Ranking antibody Fv variants against a phage tail assembly protein

The target is a phage tail assembly protein from Bacillota, or possibly one domain of it. The site is largely helical, with lysines on one side, aspartates on another, and a hydrophobic patch next to a short loop.

Target sequence: MNAHIADPNVLDARKPEDAPAADPNTEDQEDLILRFKKPYSFEGETYTEVDLSGLEDLSAADLCKVGKMVKKIDGVDPIAEMSLPYAIFMAARVTGKPLEFFQQLPAREAIKLKNLVAGFLYGGDGEE

Starting Fv: VH: QVQLVQSGAEVKKPGASVKVSCKASGYTFTSYYMHWVRQAPGQGLEWVGWIHNKTDYTFYAQKFRGRVTMTRDTSISTAYMELSRLRSDDTAVYYCARNVRPSPSPGDGFDPWGRGTLVTVSS VL: QAVLTQPPSVSGAPGQRVTISCTGSSSDDGLGEDVHWYQQLPGTAPKLLIYEDNKRPSGVPDRFSGSKSGTSASLAITGLQAEDEADYYCQSWFLTEHVIVFGGGTQLTVL

Structure prediction before any mutation:
Amino acid sequence: MNAHIADPNVLDARKPEDAPAADPNTEDQEDLILRFKKPYSFEGETYTEVDLSGLEDLSAADLCKVGKMVKKIDGVDPIAEMSLPYAIFMAARVTGKPLEFFQQLPAREAIKLKNLVAGFLYGGDGEE
Amino acid sequence: QVQLVQSGAEVKKPGASVKVSCKASGYTFTSYYMHWVRQAPGQGLEWVGWIHNKTDYTFYAQKFRGRVTMTRDTSISTAYMELSRLRSDDTAVYYCARNVRPSPSPGDGFDPWGRGTLVTVSS
Amino acid sequence: QAVLTQPPSVSGAPGQRVTISCTGSSSDDGLGEDVHWYQQLPGTAPKLLIYEDNKRPSGVPDRFSGSKSGTSASLAITGLQAEDEADYYCQSWFLTEHVIVFGGGTQLTVL
Repeated sequence: MNAHIADPNVLDARKPEDAPAADPNTEDQEDLILRFKKPYSFEGETYTEVDLSGLEDLSAADLCKVGKMVKKIDGVDPIAEMSLPYAIFMAARVTGKPLEFFQQLPAREAIKLKNLVAGFLYGGDGEE
Repeated sequence: QVQLVQSGAEVKKPGASVKVSCKASGYTFTSYYMHWVRQAPGQGLEWVGWIHNKTDYTFYAQKFRGRVTMTRDTSISTAYMELSRLRSDDTAVYYCARNVRPSPSPGDGFDPWGRGTLVTVSS
Repeated sequence: QAVLTQPPSVSGAPGQRVTISCTGSSSDDGLGEDVHWYQQLPGTAPKLLIYEDNKRPSGVPDRFSGSKSGTSASLAITGLQAEDEADYYCQSWFLTEHVIVFGGGTQLTVL
């Protein structure tokens, strides 16, 4: 799916002026946005997505702090960074949303969260 | 060079609302959380809530939920705290304070602080 | 409920060392995440003294130091000076309770 999603309507420049600046040849569709299949309701508000771009601003110290929190809950795990509890703490940390927001996600959305966080931490190898 | 400049003192009657402003300069406003902290006369520091100046995410201490609203205007680098249905025990100095570094999380030290805005609520 | 407890007052003579404790009572981490310390001189806004348990911002003298062990954190002031007479607050973020908490404050008197 590296095909360019070009808009060939170059003859009407007015139409694409608000178009996303997305490069059609972007293999690295690594935006850090958790998009929900169905709207998610939490405390009277409805969400269609959560922006996890704050993951890009984490330090090694942040990773260690989250690891400590998970360790207190689940005990010692040498690869805790792949776990759902770790992803939940990471998401709460970088969004400022309460832990309950992520803990109450539908199961499939929670697994998407886990894969997004784990993918960010161990990914970035797009294989040239 | 990093500065937080707050609006001037306010005198209000019980039941009124107050909106305090905090204008930031010398840094990238949208990269930081802003906190509001109050101090009643002779008392300690009490955290009121935070806002992330980029995402507009807010979270308020339970005591203030339903009465406080935090907003910001990124075009003029200004954060606001509005407190409604004022009571005499809302008399306090209200501070804005920035996270010490750009961080995705609210849990850092606060530096700098504004000089404070005295809100006096008297009948 | 997250609470940080400080002694209401401490005192010392010029040149001495004083310490101010900050003790957590939360069932979570006791002290939350990192502990930060603020100095508030009379009539002024608080000023950050120590962040992330033991780091000093630029401009804070090294006679101020912070430490953390277990459920307690401590601010130490050595070479006590008259201008150190102020109120001191600890503060932390309790992620699981999703709150920022200040200690009750400690009034330091220089004798």

All structures and effects on binding described here are computed, not measured. Numbering is sequential along each chain. Binder residues always carry VH or VL, and unprefixed residues belong to the target.

At the start, VL Asp29, VL Glu33 and VL Asp34 form salt bridges with Lys72, Arg93 and Lys65, respectively. CDR-L3 covers Phe89, Arg93 and the stretch from Gly96 to Leu99. CDR-H2 lies against Gly96 and Lys97, while CDR-H3 meets Gly54, Asp57, Arg93 and Val94.

Trial 1 is VH P106Y + VL L95E. The proline grazes Arg93, and the leucine, in CDR-L3, rests on Phe89, Arg93 and Leu99. Predicted affinity falls sharply. No reliable pose emerges, so there are no new contacts to inspect. A carboxylate in that mostly hydrophobic patch is a plausible cause, though the loss of the proline may contribute.

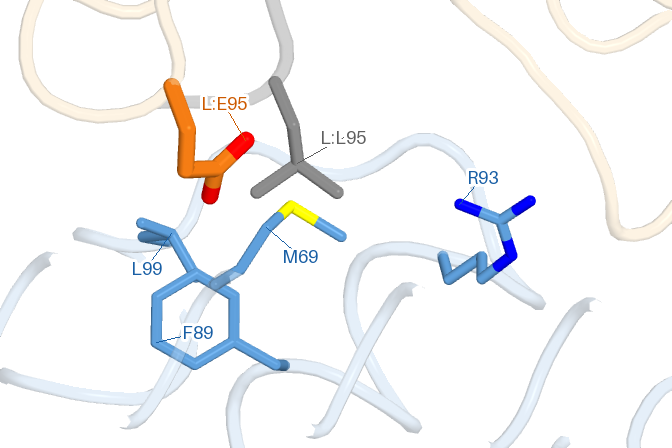
VL L95E near Met69, Phe89, Arg93 and Leu99, with the old side chain gray, the new one orange and target residues blue. In every panel, a dashed line is a polar contact in that particular model; the text counts only contacts that most of the models share.

Trial 2, again from the start, is VL D28N + VL L95V. The aspartate, in CDR-L1, only brushes Met69 and Lys72, and the leucine sits as before. Predicted binding is essentially unchanged, and neither edit is kept. The asparagine makes no lasting contact, and the valine just reaches Met69. Gains elsewhere, including a hydrogen bond from VH Tyr33 to the Gly96 backbone, may offset the lost packing.

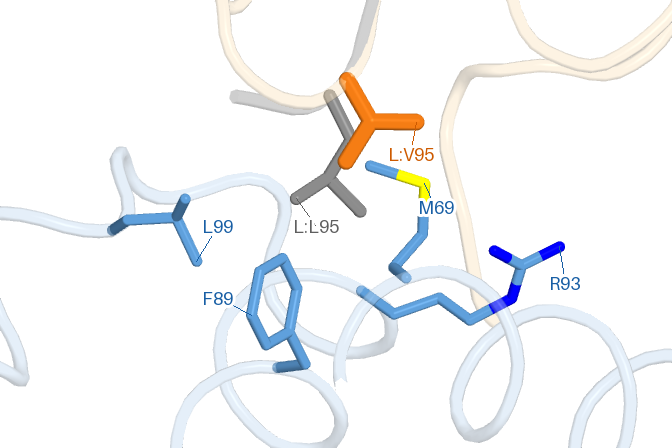
VL L95V with Met69, Phe89, Arg93 and Leu99.

Trial 3 is VH K54R + VL L95F, changing the same leucine and a CDR-H2 lysine that has no stable partner. Predicted binding is improved, and this becomes the working design. VH Arg54 forms a salt bridge with Asp51 and a hydrogen bond with Ser53, while VL Phe95 spreads over Met69, Phe89, Ala92 and Arg93. The ring probably fills the patch more fully, but either edit could account for the gain.

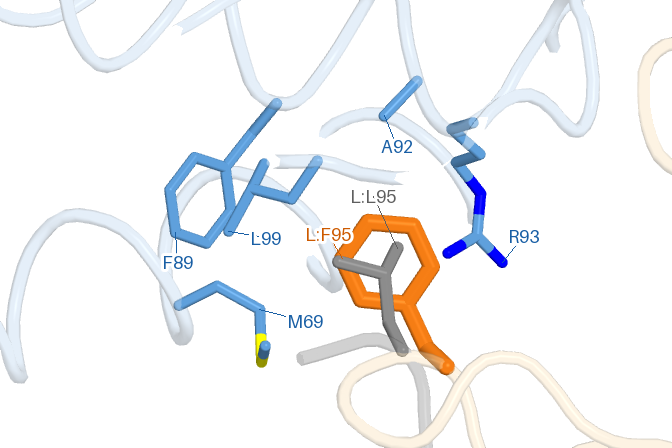
VL L95F among Met69, Phe89, Ala92, Arg93 and Leu99.

Trial 4 is VH W50T + VH P102H. The CDR-H2 tryptophan lies against Gly96, and the CDR-H3 proline lightly touches Asp57. The predicted effect is negative, so both edits are dropped. The histidine hydrogen-bonds to Asp57, but the threonine falls short of the target, and CDR-H2 loses hydrogen bonds to Ser53 and the Asp51 backbone. Glycine leaves its backbone exposed, and covering it from this position probably takes a large side chain.

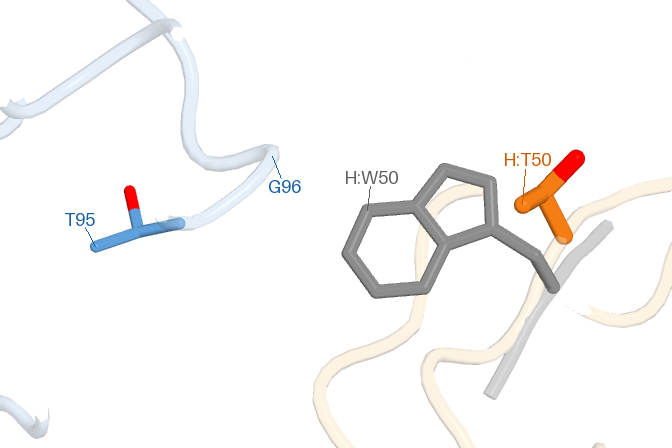
VH W50T beside Thr95 and Gly96.

In trial 5, VH S103V + VL F95Y replaces a CDR-H3 serine that skims Asp57 and the phenylalanine in the hydrophobic patch. The variant is a poorer predicted binder and is set aside. The valine packs against Asp57. The tyrosine keeps Met69 and Phe89 but gives up Ala92 and Arg93, and VL Trp93 also loses its packing against Arg93. The patch may accommodate a hydroxyl poorly, although the valine could share the blame.

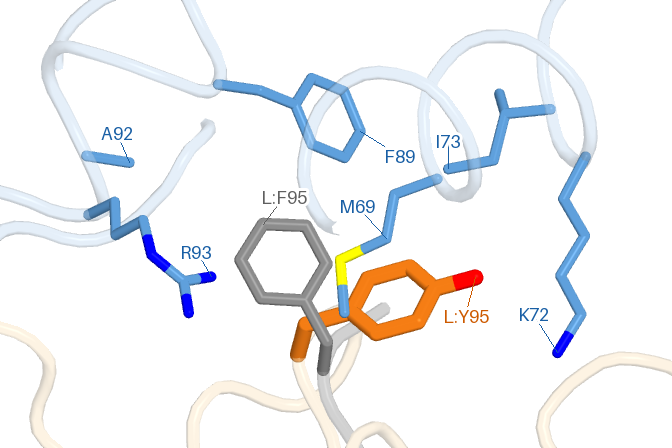
VL F95Y with Met69, Phe89, Ala92, Arg93 and their neighbors.

Trial 6 is VH S103D alone, at that same serine beside Asp57. Predicted affinity stays about level, and the serine is retained. The new aspartate presses against Asp57 despite their like charges. A new hydrogen bond from VH Tyr33 to the Thr95 backbone may compensate, or solvent may screen the repulsion.

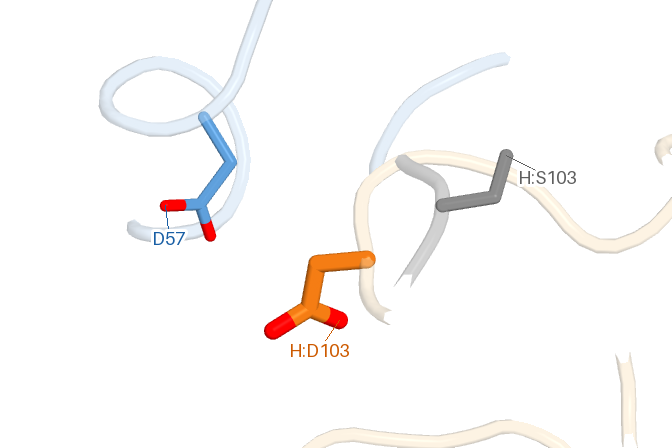
VH S103D beside Asp57, with the old binder laid onto the new pose.

Trial 7 is VH R54Q + VL T96I. The arginine holds Asp51 and Ser53, whereas the CDR-L3 threonine hardly reaches Met69. Predicted binding is about unchanged, so the working design stands. The pose shifts, with the glutamine finding no steady partner and the isoleucine settling on Phe89 and Leu99. Added hydrophobic contact may balance the lost salt bridge, or that bridge may be worth little.

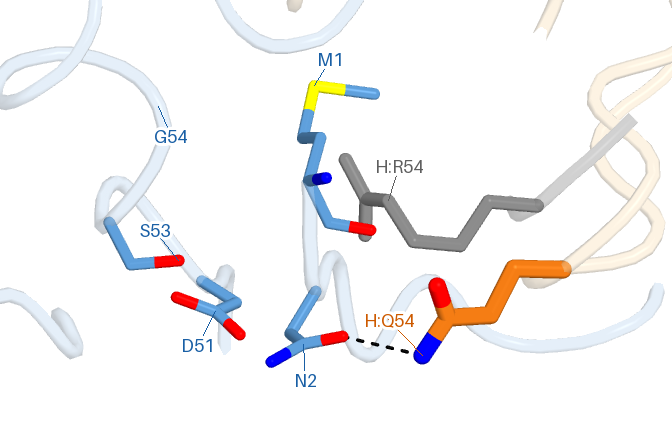
VH R54Q with Asp51, Ser53, Gly54 and the target's N-terminus.

Trial 8 is VH N53R, at a CDR-H2 asparagine with no consistent target contact. Predicted affinity rises markedly, and the edit joins the working design. The arginine forms a salt bridge with Asp57. Next door, VH His52 now hydrogen-bonds to the Val94 backbone and packs against Thr95, while VH Tyr57 trades its contacts with Asp51 and Thr95 for one with Gly96. The gain belongs to this single edit, probably because a long cationic side chain reaches a carboxylate that asparagine cannot and helps seat the loop.

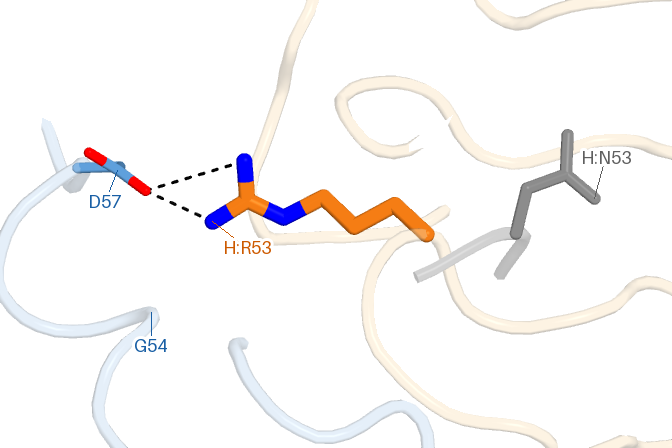
VH N53R near Gly54 and Asp57, with the old binder superposed on the new pose.

Trial 9 is VH R54Y + VH P104H. The arginine still engages Asp51 and Ser53, and the CDR-H3 proline nestles among Gly54, Asp57, Leu58 and Val94. Predicted binding is reduced, and the pair is discarded. Yet the tyrosine hydrogen-bonds to the backbone of Asp51, Ser53 and Gly54, and the histidine to Asp62 and the Asp57 backbone. These contacts do not explain the decline, though losing a charge pair and proline's rigidity might.

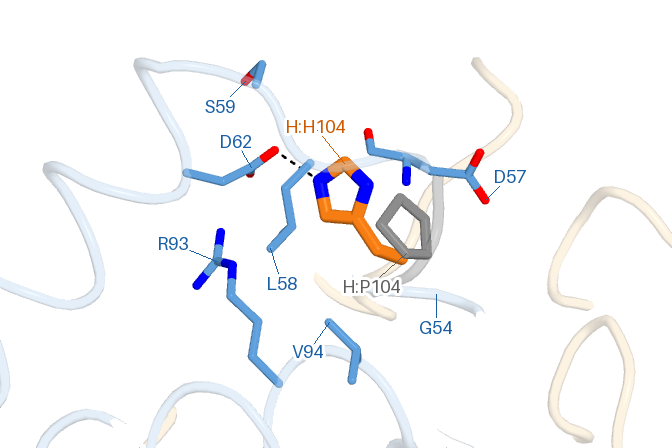
VH P104H among Gly54, Asp57, Leu58, Asp62 and Val94.

Trial 10 is VL G32D + VL H98N. The CDR-L1 glycine makes no steady contact, while the CDR-L3 histidine hydrogen-bonds to the Gly96 backbone and lies along Gly96, Lys97 and Pro98. This is a better predicted binder, and both edits are carried forward. VL Asp32 pairs with Lys68 and Lys72 and packs against Met69. VL Asn98 keeps the backbone bond and the Pro98 contact. VL Glu33 also gains a salt bridge to Lys65, and VH Ser105 a hydrogen bond to the Arg93 backbone. Better charge matching is the likely reason, though the two edits are not separated here.

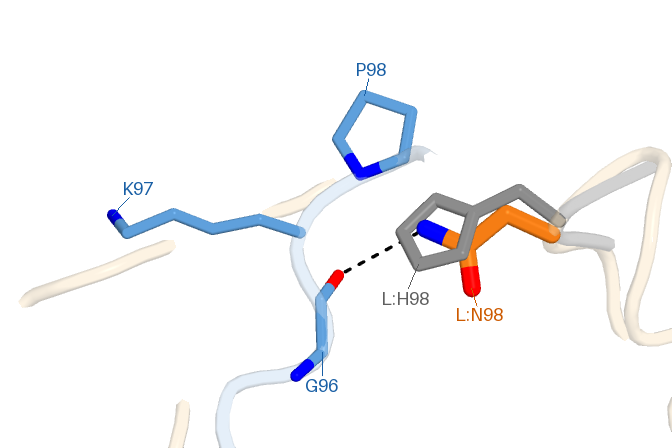
VL H98N along Gly96, Lys97 and Pro98, with the old binder overlaid on the new pose.

Trial 11 is VH Y33I + VL D32N. The CDR-H1 tyrosine brushes Val94, Thr95 and Gly96, and the aspartate bridges Lys68 and Lys72. Predicted affinity falls, and neither edit is adopted. The isoleucine loses touch with the target, and the asparagine only grazes the lysines and Met69. VH His52 lets go of Val94 and Thr95, as VL Glu33 does of Lys65. Since asparagine has nearly the shape of aspartate, charge seems to matter here, although removing the tyrosine may also cost something.

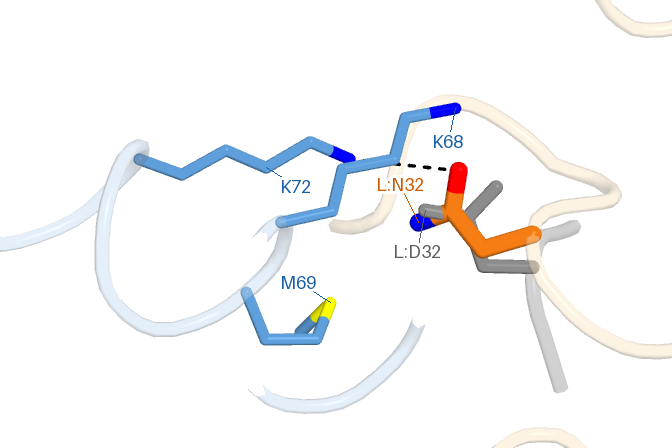
VL D32N facing Lys68, Met69 and Lys72.

Trial 12 is VH Y57D, at the CDR-H2 tyrosine lying over Gly96 and Lys97. The predicted effect is negative, and the tyrosine stays. The aspartate makes a salt bridge with Lys97, but the ring's packing is gone, and VH His52 again loses Val94 and Thr95. A charge pair here apparently cannot replace an aromatic face against the loop.

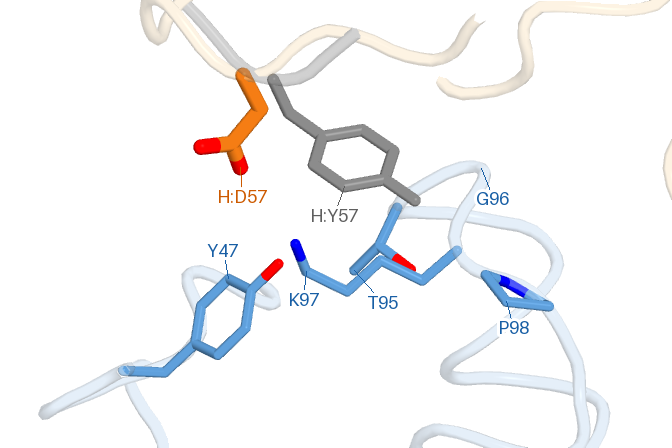
VH Y57D with Tyr47 and the stretch from Thr95 to Pro98.

Trial 13 is VH Y57D + VL T96V, changing that tyrosine together with the threonine, which now rests on Leu99. Predicted binding is reduced relative to the working design, which is retained. The Lys97 salt bridge forms again, and the valine touches Met69 and Leu99. VH His52 keeps its contacts this time, which points to the missing ring as the common cost.

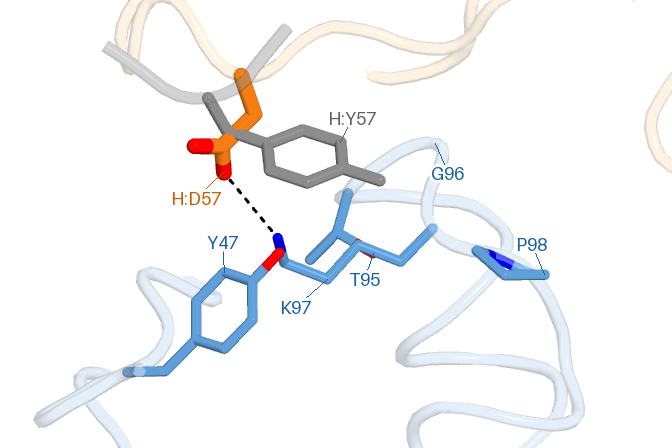
VH Y57D in the paired variant, near Tyr47, Gly96 and Lys97.

Trial 14 is VH Y57V + VL W93L. The tyrosine covers Gly96 and Lys97, and the CDR-L3 tryptophan leans on Arg93. The result is a far poorer predicted binder, with no dependable pose, and it is not kept. Flat rings suit both exposed backbone and arginine side chains, and smaller branched residues probably cannot stand in for them, but the share due to each edit is unknown.

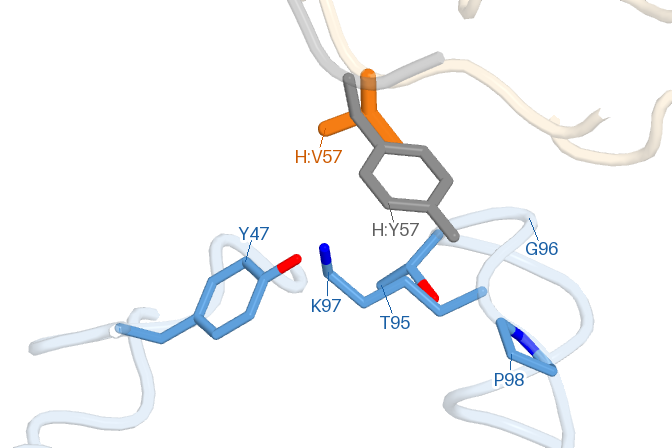
VH Y57V near Tyr47, Thr95, Gly96, Lys97 and Pro98.

The best design overall is that of trial 10, which carries VH N53R + VH K54R + VL G32D + VL L95F + VL H98N. Its predicted binding is greatly improved over the start, and its interface is modelled with confidence.

Final Fv: VH: QVQLVQSGAEVKKPGASVKVSCKASGYTFTSYYMHWVRQAPGQGLEWVGWIHRRTDYTFYAQKFRGRVTMTRDTSISTAYMELSRLRSDDTAVYYCARNVRPSPSPGDGFDPWGRGTLVTVSS VL: QAVLTQPPSVSGAPGQRVTISCTGSSSDDGLDEDVHWYQQLPGTAPKLLIYEDNKRPSGVPDRFSGSKSGTSASLAITGLQAEDEADYYCQSWFFTENVIVFGGGTQLTVL

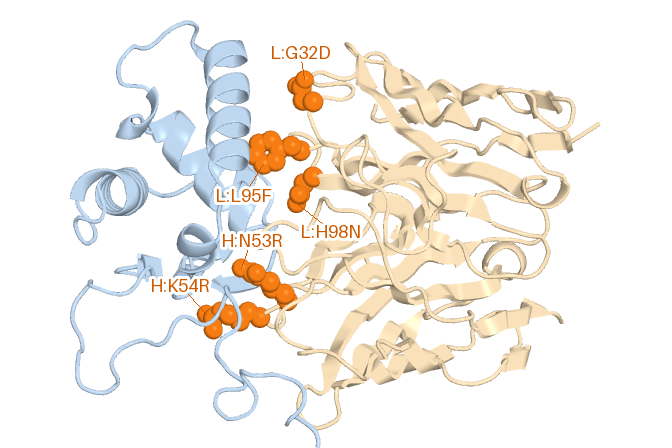
The final complex, with the target pale blue, the binder pale orange and side chains that differ from the start as orange spheres.

The predictions favor a binder that matches both charged flanks of this site. On the acidic side, the clearest evidence is for arginine at VH 53, reaching Asp57. Arginine at VH 54 pairs with Asp51 but appears more replaceable. On the basic side, carboxylates at VL 32, VL 33 and VL 34 together meet Lys65, Lys68, Lys72 and Arg93.

Elsewhere the predictions favor aromatic rings: VL Phe95 in the patch around Met69 and Phe89, VL Trp93 on Arg93, and VH Trp50 and VH Tyr57 over the Gly96 loop. They also favor keeping VH Pro104 and a hydrogen-bonding side chain at VL 98. The changes to avoid are a charge or hydroxyl at VL 95, a neutral amide at VL 32, and smaller residues in place of the rings, though most of these lessons rest on paired edits. At VH 57, where a single edit tests the point, even a new salt bridge does not make up for the ring in predicted binding.